The target, the sulfur carrier subunit of molybdopterin synthase: MPVTVRYFAGARAAAGVDSETRDAGTLDELVGQLVASHGERLEKVLTACSFLVDGTSTRDRSLALAPGAVVDVLPPFAGG

The starting binder, an antibody Fv: VH: QVQLVQSGAEVKKPGSSVKVSCKASGYTSDDPGDSWVRQAPGQGLEWMGRILPLIGITNYAQKFQGRVTITADKSTSTAYMELSSLRSEDTAVYYCARAEEGSSSGTAMGYWGQGTTVTVSS VL: QSVLTQPPSASGTPGQRVTISCSGSSSNMGNDFVNWYQQLPGTAPKLLIYDANERPRGVPDRFSGSKSGTSASLAISGLQSEDEADYYCAALDLSSFEVVFGGGIKLTVL

This is the structural model for those sequences.
């Protein structure tokens, strides 16, 4: 199953959509695909954003993504 | 556009608490955080903290950790900042602010309330 | 006790260009999340620049921002008497996730 990406705040404005799906095995892979398919503004957002993967915050971009995972792209926050 | 209206001025004694409200109108159900900033008389701006209402996460400046509580009521579009154990140096104008929609970090404060003066004196 | 460093004052004459500086550290100014605020006497701050060089709707293009390394600048061209105000830089510290401000700079238009 593909990964679902949900965008919030500045990420949503930069992506121009609320959500999308991708085939990616790691958070790094996912980010690379998003940068390649979106413009420079989303790339800037992604340099420092916080992620939730299935509701759990992470700053480890090498994290493996299970099939059907939900990745939230959020403003940077503590506790990640 | 977005308007933020804050509760009225307060005069408090040392050791007490104050709770300032901030009601938004014209604001969509977007998820920019609510920030609180204060300014003592003749001084600069000092960030107190913010809330990301969608996910309920707060960030507080270390200086205020343990004394400040920021909350939001999405049903009334109202945010609150409560500061406890007040001291004379907490005398300031307290502002609420909402993020500019295009802010990549969600921390650019594009919309500001009118300010609430809190005076702490014995 | 501001975290970011700004000179305390600056001045210019109407029609001229003035540049206002702000400096910090790699943790708070190593990213592009730098904002500029104008504060007229007795009023709330107003956002002029976000993300180092972006203008919100309604801010004239004579206000521009730039950043190099851990220093940021706000440029005001075509200086007008109503530009006399306090100007604050702000940044997001990615080690503490706090917003930090400069001490503010009083701009006088002579």
């Amino acid at each position: 199953m593909p990964v679902t990406v949900r965008y919030f705040a500045g990420a949503r404005a930069a992506a121009g959509v609320d959500s999308e799906t991708r085939d990616a095995g790691t958070l790094d892979e996912l980010v690379g695909q998003l940068v390649a398919s979106h413009g420079e503004r989303l790339e800037k957002v992604l340099t420092a954003c916080s992620f939730l993967v299935d509701g759990t915050s992470t700053r480890d971009r090498s994290l493996a993504l299970a099939p059907g995972a939900v990745v939230d792209v959020l403003p940077p926050f503590a506790g990640g | 556009q977005v308007q933020l209206v804050q509760s009225g001025a307060e005069v408090k004694k040392p050791g007490s608490s104050v709770k300032v409200s901030c009601k938004a109108s014209g604001y969509t159900s977007d998820d920019p955080g609510d920030s609180w900033v204060r300014q003592a008389p003749g001084q600069g701006l000092e960030w107190m903290g913010r809330i990301l209402p969608l996910i309920g996460i707060t960030n507080y400046a270390q200086k205020f950790q343990g004394r400040v509580t920021i909350t939001a009521d999405k049903s009334t579009s109202t945010a609150y900042m409560e500061l406890s154990s007040l001291r004379s140096e907490d005398t300031a104008v307290y502002y609420c602010a909402r993020a500019e929609e295009g802010s990549s970090s969600g921390t650019a404060m594009g919309y500001w309330g009118q300010g609430t003066t809190v005076t702490v004196s014995s | 006790q501001s975290v970011l460093t700004q000179p305390p004052s600056a001045s210019g004459t109407p029609g001229q260009r003035v540049t206002i500086s702000c400096s910090g550290s790699s943790s708070n100014m190593g990213n592009d999340f730098v904002n500029w605020y104008q504060q007229l006497p007795g009023t709330a701050p107003k956002l002029l620049i976000y993300d180092a060089n972006e203008r919100p709707r309604g801010v004239p293009d004579r206000f521009s921002g730039s950043k190099s390394g851990t220093s940021a600048s706000l440029a005001i061209s075509g200086l007008q008497s109503e530009d006399e105000a306090d100007y604050y830089c702000a940044a997001l510290d990615l080690s503490s996730f706090e917003v930090v401000f400069g001490g503010g700079i009083k701009l006088t238009v002579l």

The site combined a nonpolar patch with a positively charged flank. Target Phe8, Leu74, Pro76 and Phe77 met the antibody's CDR-H2 and CDR-L3 loops, while CDR-H1 lay against target Phe8 and Ala9. A target helix carrying Arg41, Lys44, Val45 and Ala48 faced CDR-H3 and CDR-L1.

All structures and outcomes here were computed rather than measured, so read each binding effect as a prediction. Each mutant was built on and compared with the best design so far, called the template. Binder residues are marked VH or VL and numbered sequentially along each chain; residues without that mark belong to the target.

The first mutant carried VH Asn59Ile, and its predicted affinity decreased sharply relative to the template. The asparagine, in CDR-H2, had rested against target Phe77. The mutant could not be placed on the target with confidence, so there were no reliable new contacts to explain the drop. The starting design remained the template.

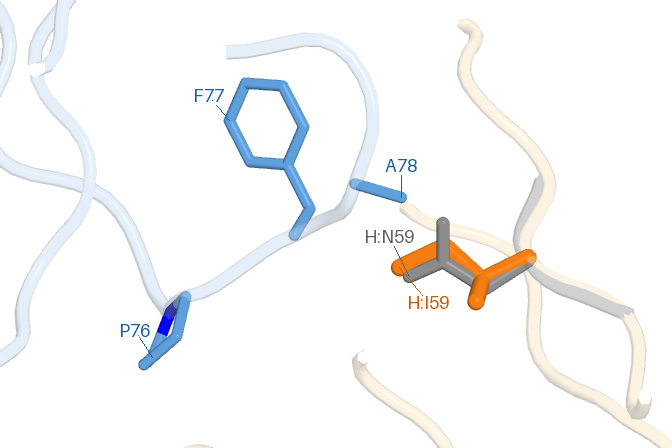
VH Asn59Ile laid onto the template's pose near target Pro76, Phe77 and Ala78, with the old side chain gray, the new one orange and target residues blue. Only one of the repeated predictions is pictured each time, with dashes for its possible hydrogen bonds; the discussion ignores those that don't recur across predictions.

The VH Ser104Leu mutant was predicted to bind more strongly than the template. At this CDR-H3 position, serine had touched only target Val45, whereas leucine also reached Arg41 and Lys44. Arginine and lysine carry their charges on long hydrocarbon stems, which together with valine probably offered leucine a nonpolar surface to cover. This mutant became the template.

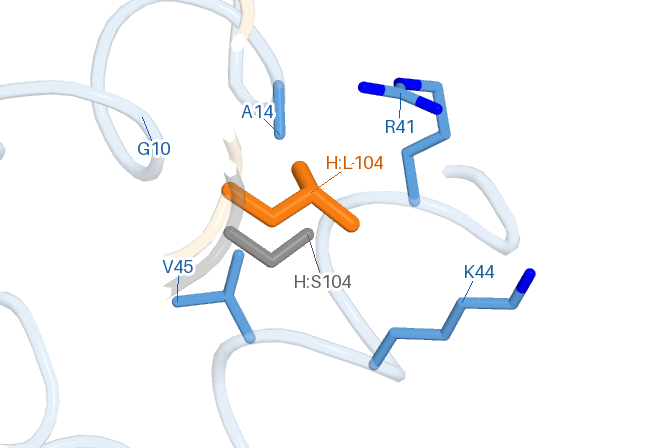
VH Ser104Leu beside target Arg41, Lys44 and Val45.

With VH Asn59Ile introduced again, now on the new template, modelled affinity fell. Isoleucine lay against target Phe77 just as asparagine had, but contacts disappeared elsewhere: VH Leu52 with Phe77, VH Leu104 with Arg41, and VH Ser105 with Pro76. The branched side chain may have shifted how the loops sat on the target. Asparagine stayed.

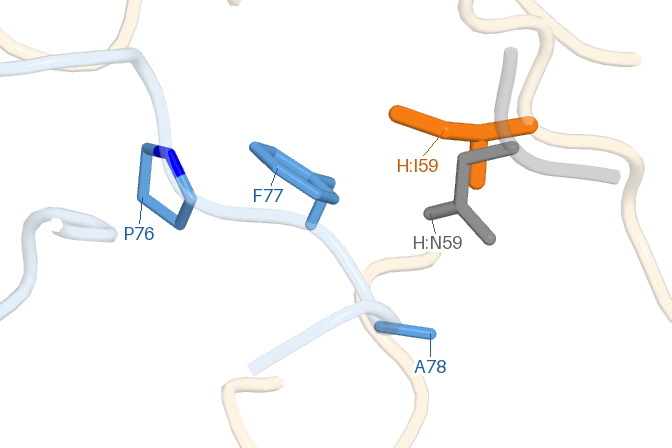
VH Asn59Ile with target Pro76, Phe77 and Ala78.

Against the target, the VL Phe97Lys mutant was predicted to perform far worse than the template. The CDR-L3 phenylalanine had spanned target Arg59, Pro76 and Phe77. Lysine kept only the Phe77 packing and put a positive charge near Arg59. VL Leu92 and VL Leu94 picked up Phe77, but VH Leu52 and VH Ile57 let go of it. Repulsion and the missing ring probably both contributed, and the substitution was dropped.

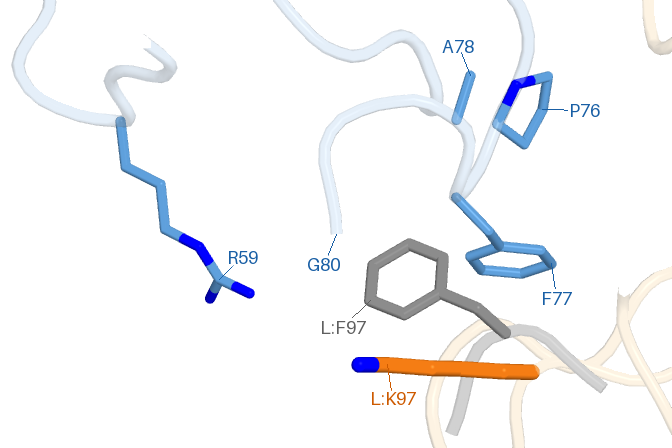
VL Phe97Lys among target Arg59, Pro76, Phe77 and Ala78.

Where VH Asp31Lys was made, computed affinity slipped. The CDR-H1 aspartate had touched target Phe8 and Ala9, hydrogen bonded to the Ala9 backbone and formed a salt bridge with Arg12. Lysine held no lasting contact. Its charged amine can neither accept a hydrogen bond nor pair with arginine, a likely reason for the loss. The template kept its aspartate.

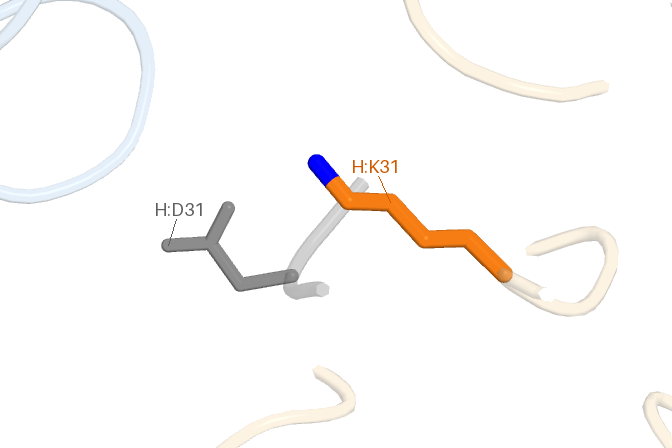
VH Asp31Lys with the old binder laid onto the new pose and no target residue close enough to draw.

The next mutant carried VL Leu92Ser, and its predicted affinity decreased. Leucine in CDR-L3 had covered target Pro76, while serine only grazed Phe77. The surroundings rearranged too: VH Asn59 and VH Thr107 gained contacts with Phe77, and VL Phe33 with Pro76, but VH Leu52 and VH Ile57 lost Phe77, and VL Phe97 lost Pro76. The gains apparently did not make up for a nonpolar side chain on the proline ring, so leucine remained.

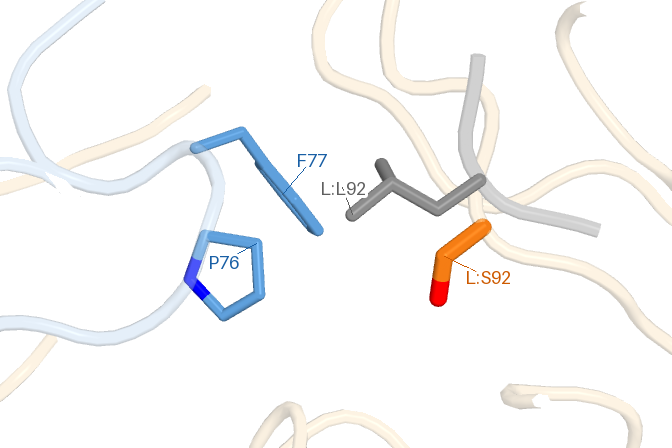
VL Leu92Ser next to target Pro76 and Phe77.

The VH Ile55Phe mutant was expected to show stronger binding than the template. Isoleucine in CDR-H2 had reached only target Leu74; phenylalanine added target Phe8 and Leu52. All three are hydrophobic strand residues, and the broader ring plausibly buried more of their surface, outweighing a lost contact between VH Leu52 and Phe77. The substitution joined VH Ser104Leu in the template.

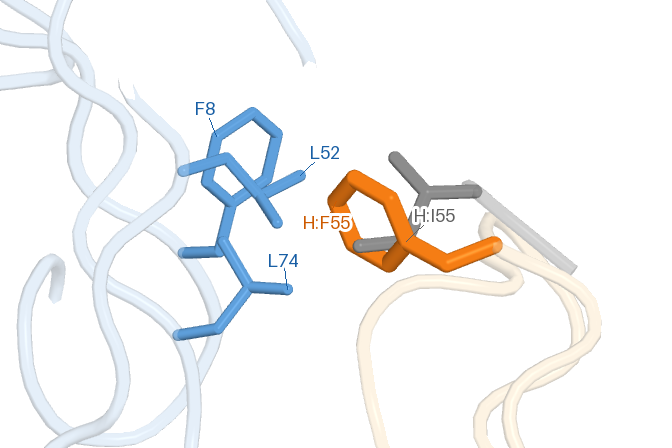
VH Ile55Phe with target Phe8, Leu52 and Leu74.

With VL Phe33Tyr introduced, predicted affinity fell steeply. The CDR-L1 phenylalanine had sat against target Ala48, but tyrosine merely brushed Lys44, Val45 and Ala48. VH Asp31 also lost its packing with Ala9, and VH Leu104 with Arg41. Tyrosine adds just a hydroxyl, so this spot may have lacked the room or a polar partner for it. The template was unchanged.

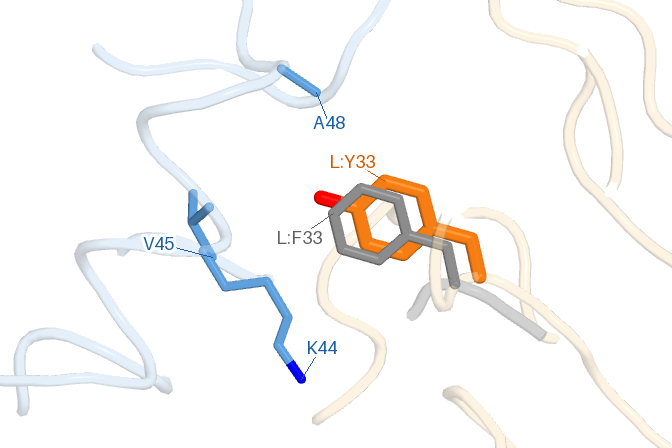
VL Phe33Tyr facing target Lys44, Val45 and Ala48.

The VH Leu104Gln mutant performed far worse than the template in the predictions. Glutamine still touched target Lys44 and Val45 but no longer Arg41, and VH Asp31 stopped packing against Ala9. Partly burying an amide costs it favorable interactions with water, which may explain why similar reach was not enough here. Leucine was retained.

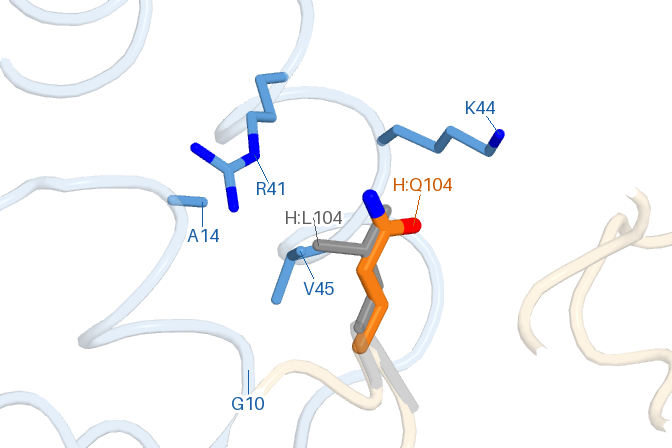
VH Leu104Gln alongside target Arg41, Lys44 and Val45.

Where VH Ile57Met + VH Glu101Asp were made, modelled affinity was roughly preserved. Methionine in CDR-H2 kept isoleucine's contact with target Phe77 and added Leu74, while VH Arg50 and VH Leu52 also settled against Phe77. In CDR-H3, glutamate had only skimmed Ala9, Gly10 and Ala13, and aspartate skimmed Ala13 alone. The extra contacts brought no clear benefit, and the substitutions could have been neutral or have offset each other. Neither was carried forward.

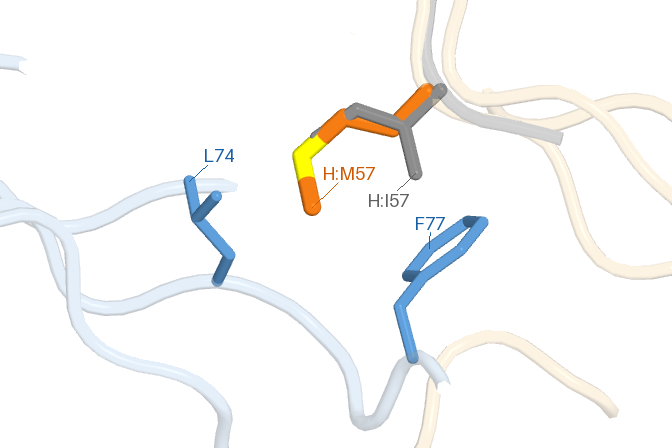
VH Ile57Met with target Leu74 and Phe77.

Another mutant combined VH Gly33Ile + VH Leu52Phe, and its predicted affinity increased. Glycine in CDR-H1 had made no stable contact, whereas isoleucine met target Pro75 and Phe77. In CDR-H2, leucine had been touching Pro75, and phenylalanine instead engaged Phe8, Leu74 and Phe77. Elsewhere, VH Arg50 gained packing with Phe77, VH Asn59 a hydrogen bond to the Ala78 backbone, and VL Asp51 a salt bridge with Arg41. The larger side chains probably filled space over the nonpolar patch, though neither was tested alone. Both entered the template.

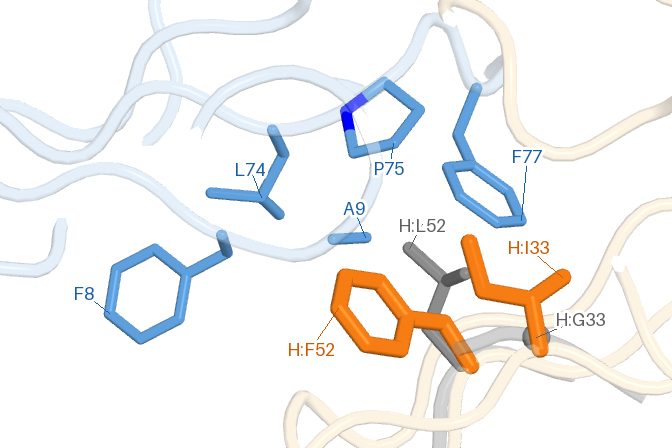
VH Gly33Ile + VH Leu52Phe with target Phe8, Leu74, Pro75 and Phe77.

The VH Leu104Lys mutant was predicted to bind more weakly than the template. Lysine still lay against target Arg41 and Val45, but lost Lys44 and brought its own positive charge close to Arg41. That arginine in turn lost its hydrogen bond to the VH Gly102 backbone, its salt bridge with VL Asp51 and its packing with VL Glu54. Repulsion seems to have unsettled this network, and leucine again stayed.

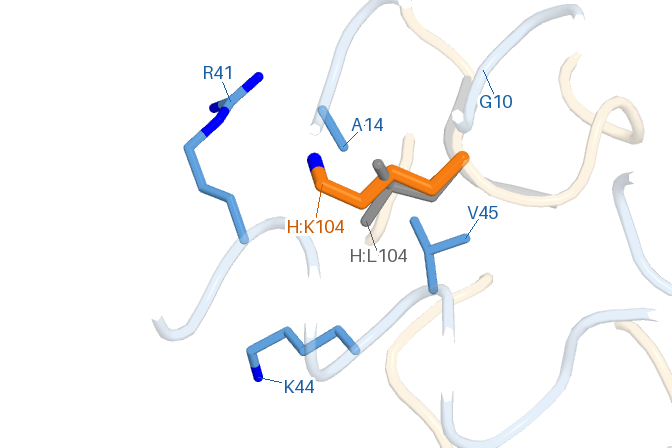
VH Leu104Lys near target Arg41, Lys44 and Val45.

With VL Glu54Tyr introduced, computed affinity held about steady. The CDR-L2 glutamate had both leaned on target Arg41 and formed a salt bridge with it; tyrosine kept only the packing. Perhaps that bridge was worth little, or the ring compensated for it. The template kept glutamate.

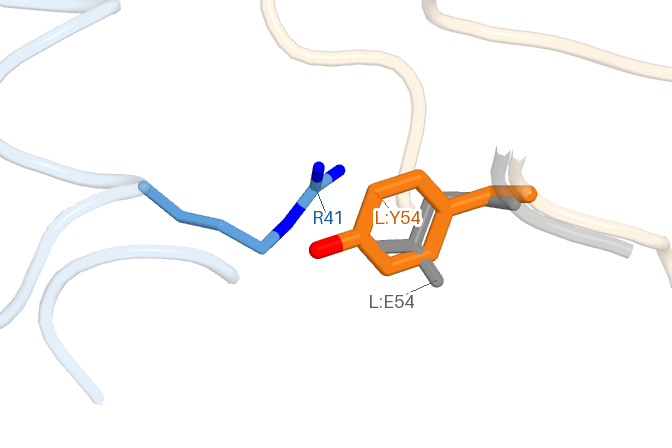
VL Glu54Tyr beside target Arg41.

Against the target, the VH Ser105Tyr + VL Glu54Lys mutant was predicted to perform far worse. In CDR-H3, tyrosine traded serine's contact with target Pro76 for Leu74, Pro75, Phe77 and Ala78, including a hydrogen bond to the Pro75 backbone. Lysine gave up glutamate's hold on Arg41 and found no steady partner. Also lost were the VH Arg50 hydrogen bond to Pro76 and the packing of VH Asp31 with Ala9 and VH Ile33 with Pro75. Crowding by tyrosine, the charge reversal or both could have been responsible, and neither substitution was kept.

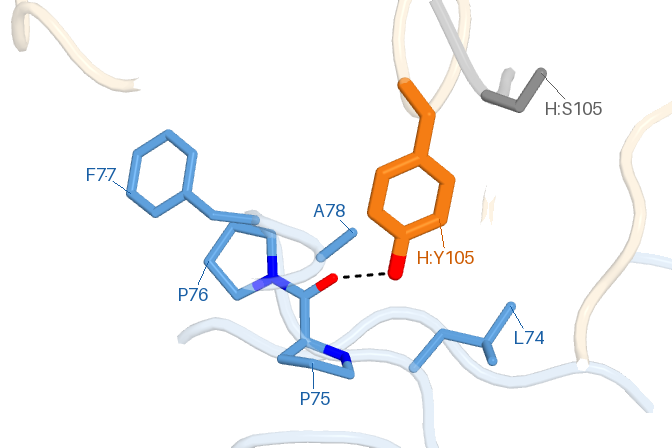
VH Ser105Tyr with target Leu74 through Ala78, the old binder laid onto the new pose.

Where VH Ser105Glu was made, predicted affinity dropped. Glutamate touched target Pro76 as serine had. VH Phe52 gained Pro75, but VH Ile33 lost Phe77 and VH Asp31 lost its packing with Ala9. A proline offers a carboxylate no charged partner, so the larger side chain may have disturbed its neighbors for nothing in return. Serine remained.

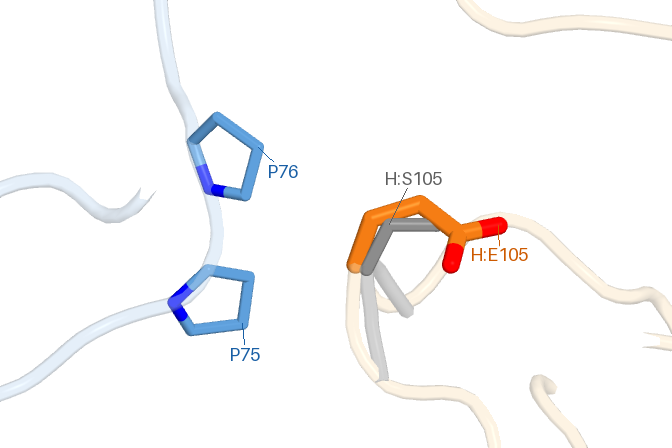
VH Ser105Glu next to target Pro75 and Pro76.

The best design overall carried VH Gly33Ile + VH Leu52Phe + VH Ile55Phe + VH Ser104Leu. It ranked far above the start in the predictions, and its interface was modelled with confidence.

Its sequence: VH: QVQLVQSGAEVKKPGSSVKVSCKASGYTSDDPIDSWVRQAPGQGLEWMGRIFPLFGITNYAQKFQGRVTITADKSTSTAYMELSSLRSEDTAVYYCARAEEGSLSGTAMGYWGQGTTVTVSS VL: QSVLTQPPSASGTPGQRVTISCSGSSSNMGNDFVNWYQQLPGTAPKLLIYDANERPRGVPDRFSGSKSGTSASLAISGLQSEDEADYYCAALDLSSFEVVFGGGIKLTVL

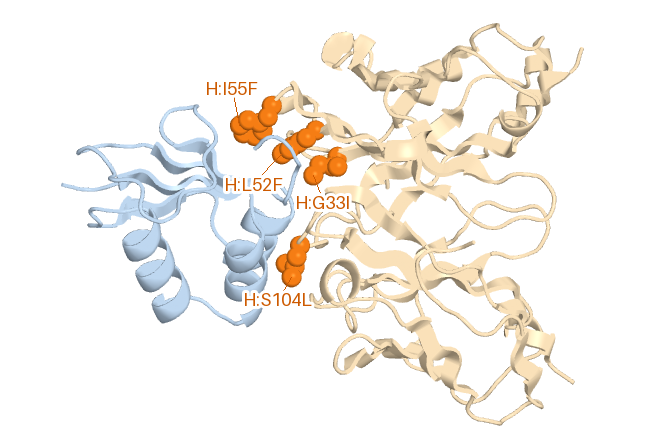
The whole final complex, with the target pale blue, the binder pale orange and side chains that differ from the start as orange spheres.

Above all, the predictions favored generous hydrophobic cover for target Phe8, Leu52 and the stretch from Leu74 to Phe77. That meant phenylalanine at VH 55, the pair of isoleucine at VH 33 and phenylalanine at VH 52, and keeping VL Leu92 and VL Phe97 around Pro76. Even the charged helix was best met by nonpolar side chains at close range, with leucine at VH 104 and phenylalanine at VL 33.

Around that core, the predictions favored aspartate at VH 31 for target Ala9 and Arg12, asparagine at VH 59 beside Phe77 and Ala78, and a small serine at VH 105. Acidic VL residues paired with Arg41 and Lys44, although VL 54 tolerated tyrosine. The changes to avoid were positive charges near target Arg12, Arg41 or Arg59, polar groups at the nonpolar contacts, and added bulk that won new contacts at the expense of established ones.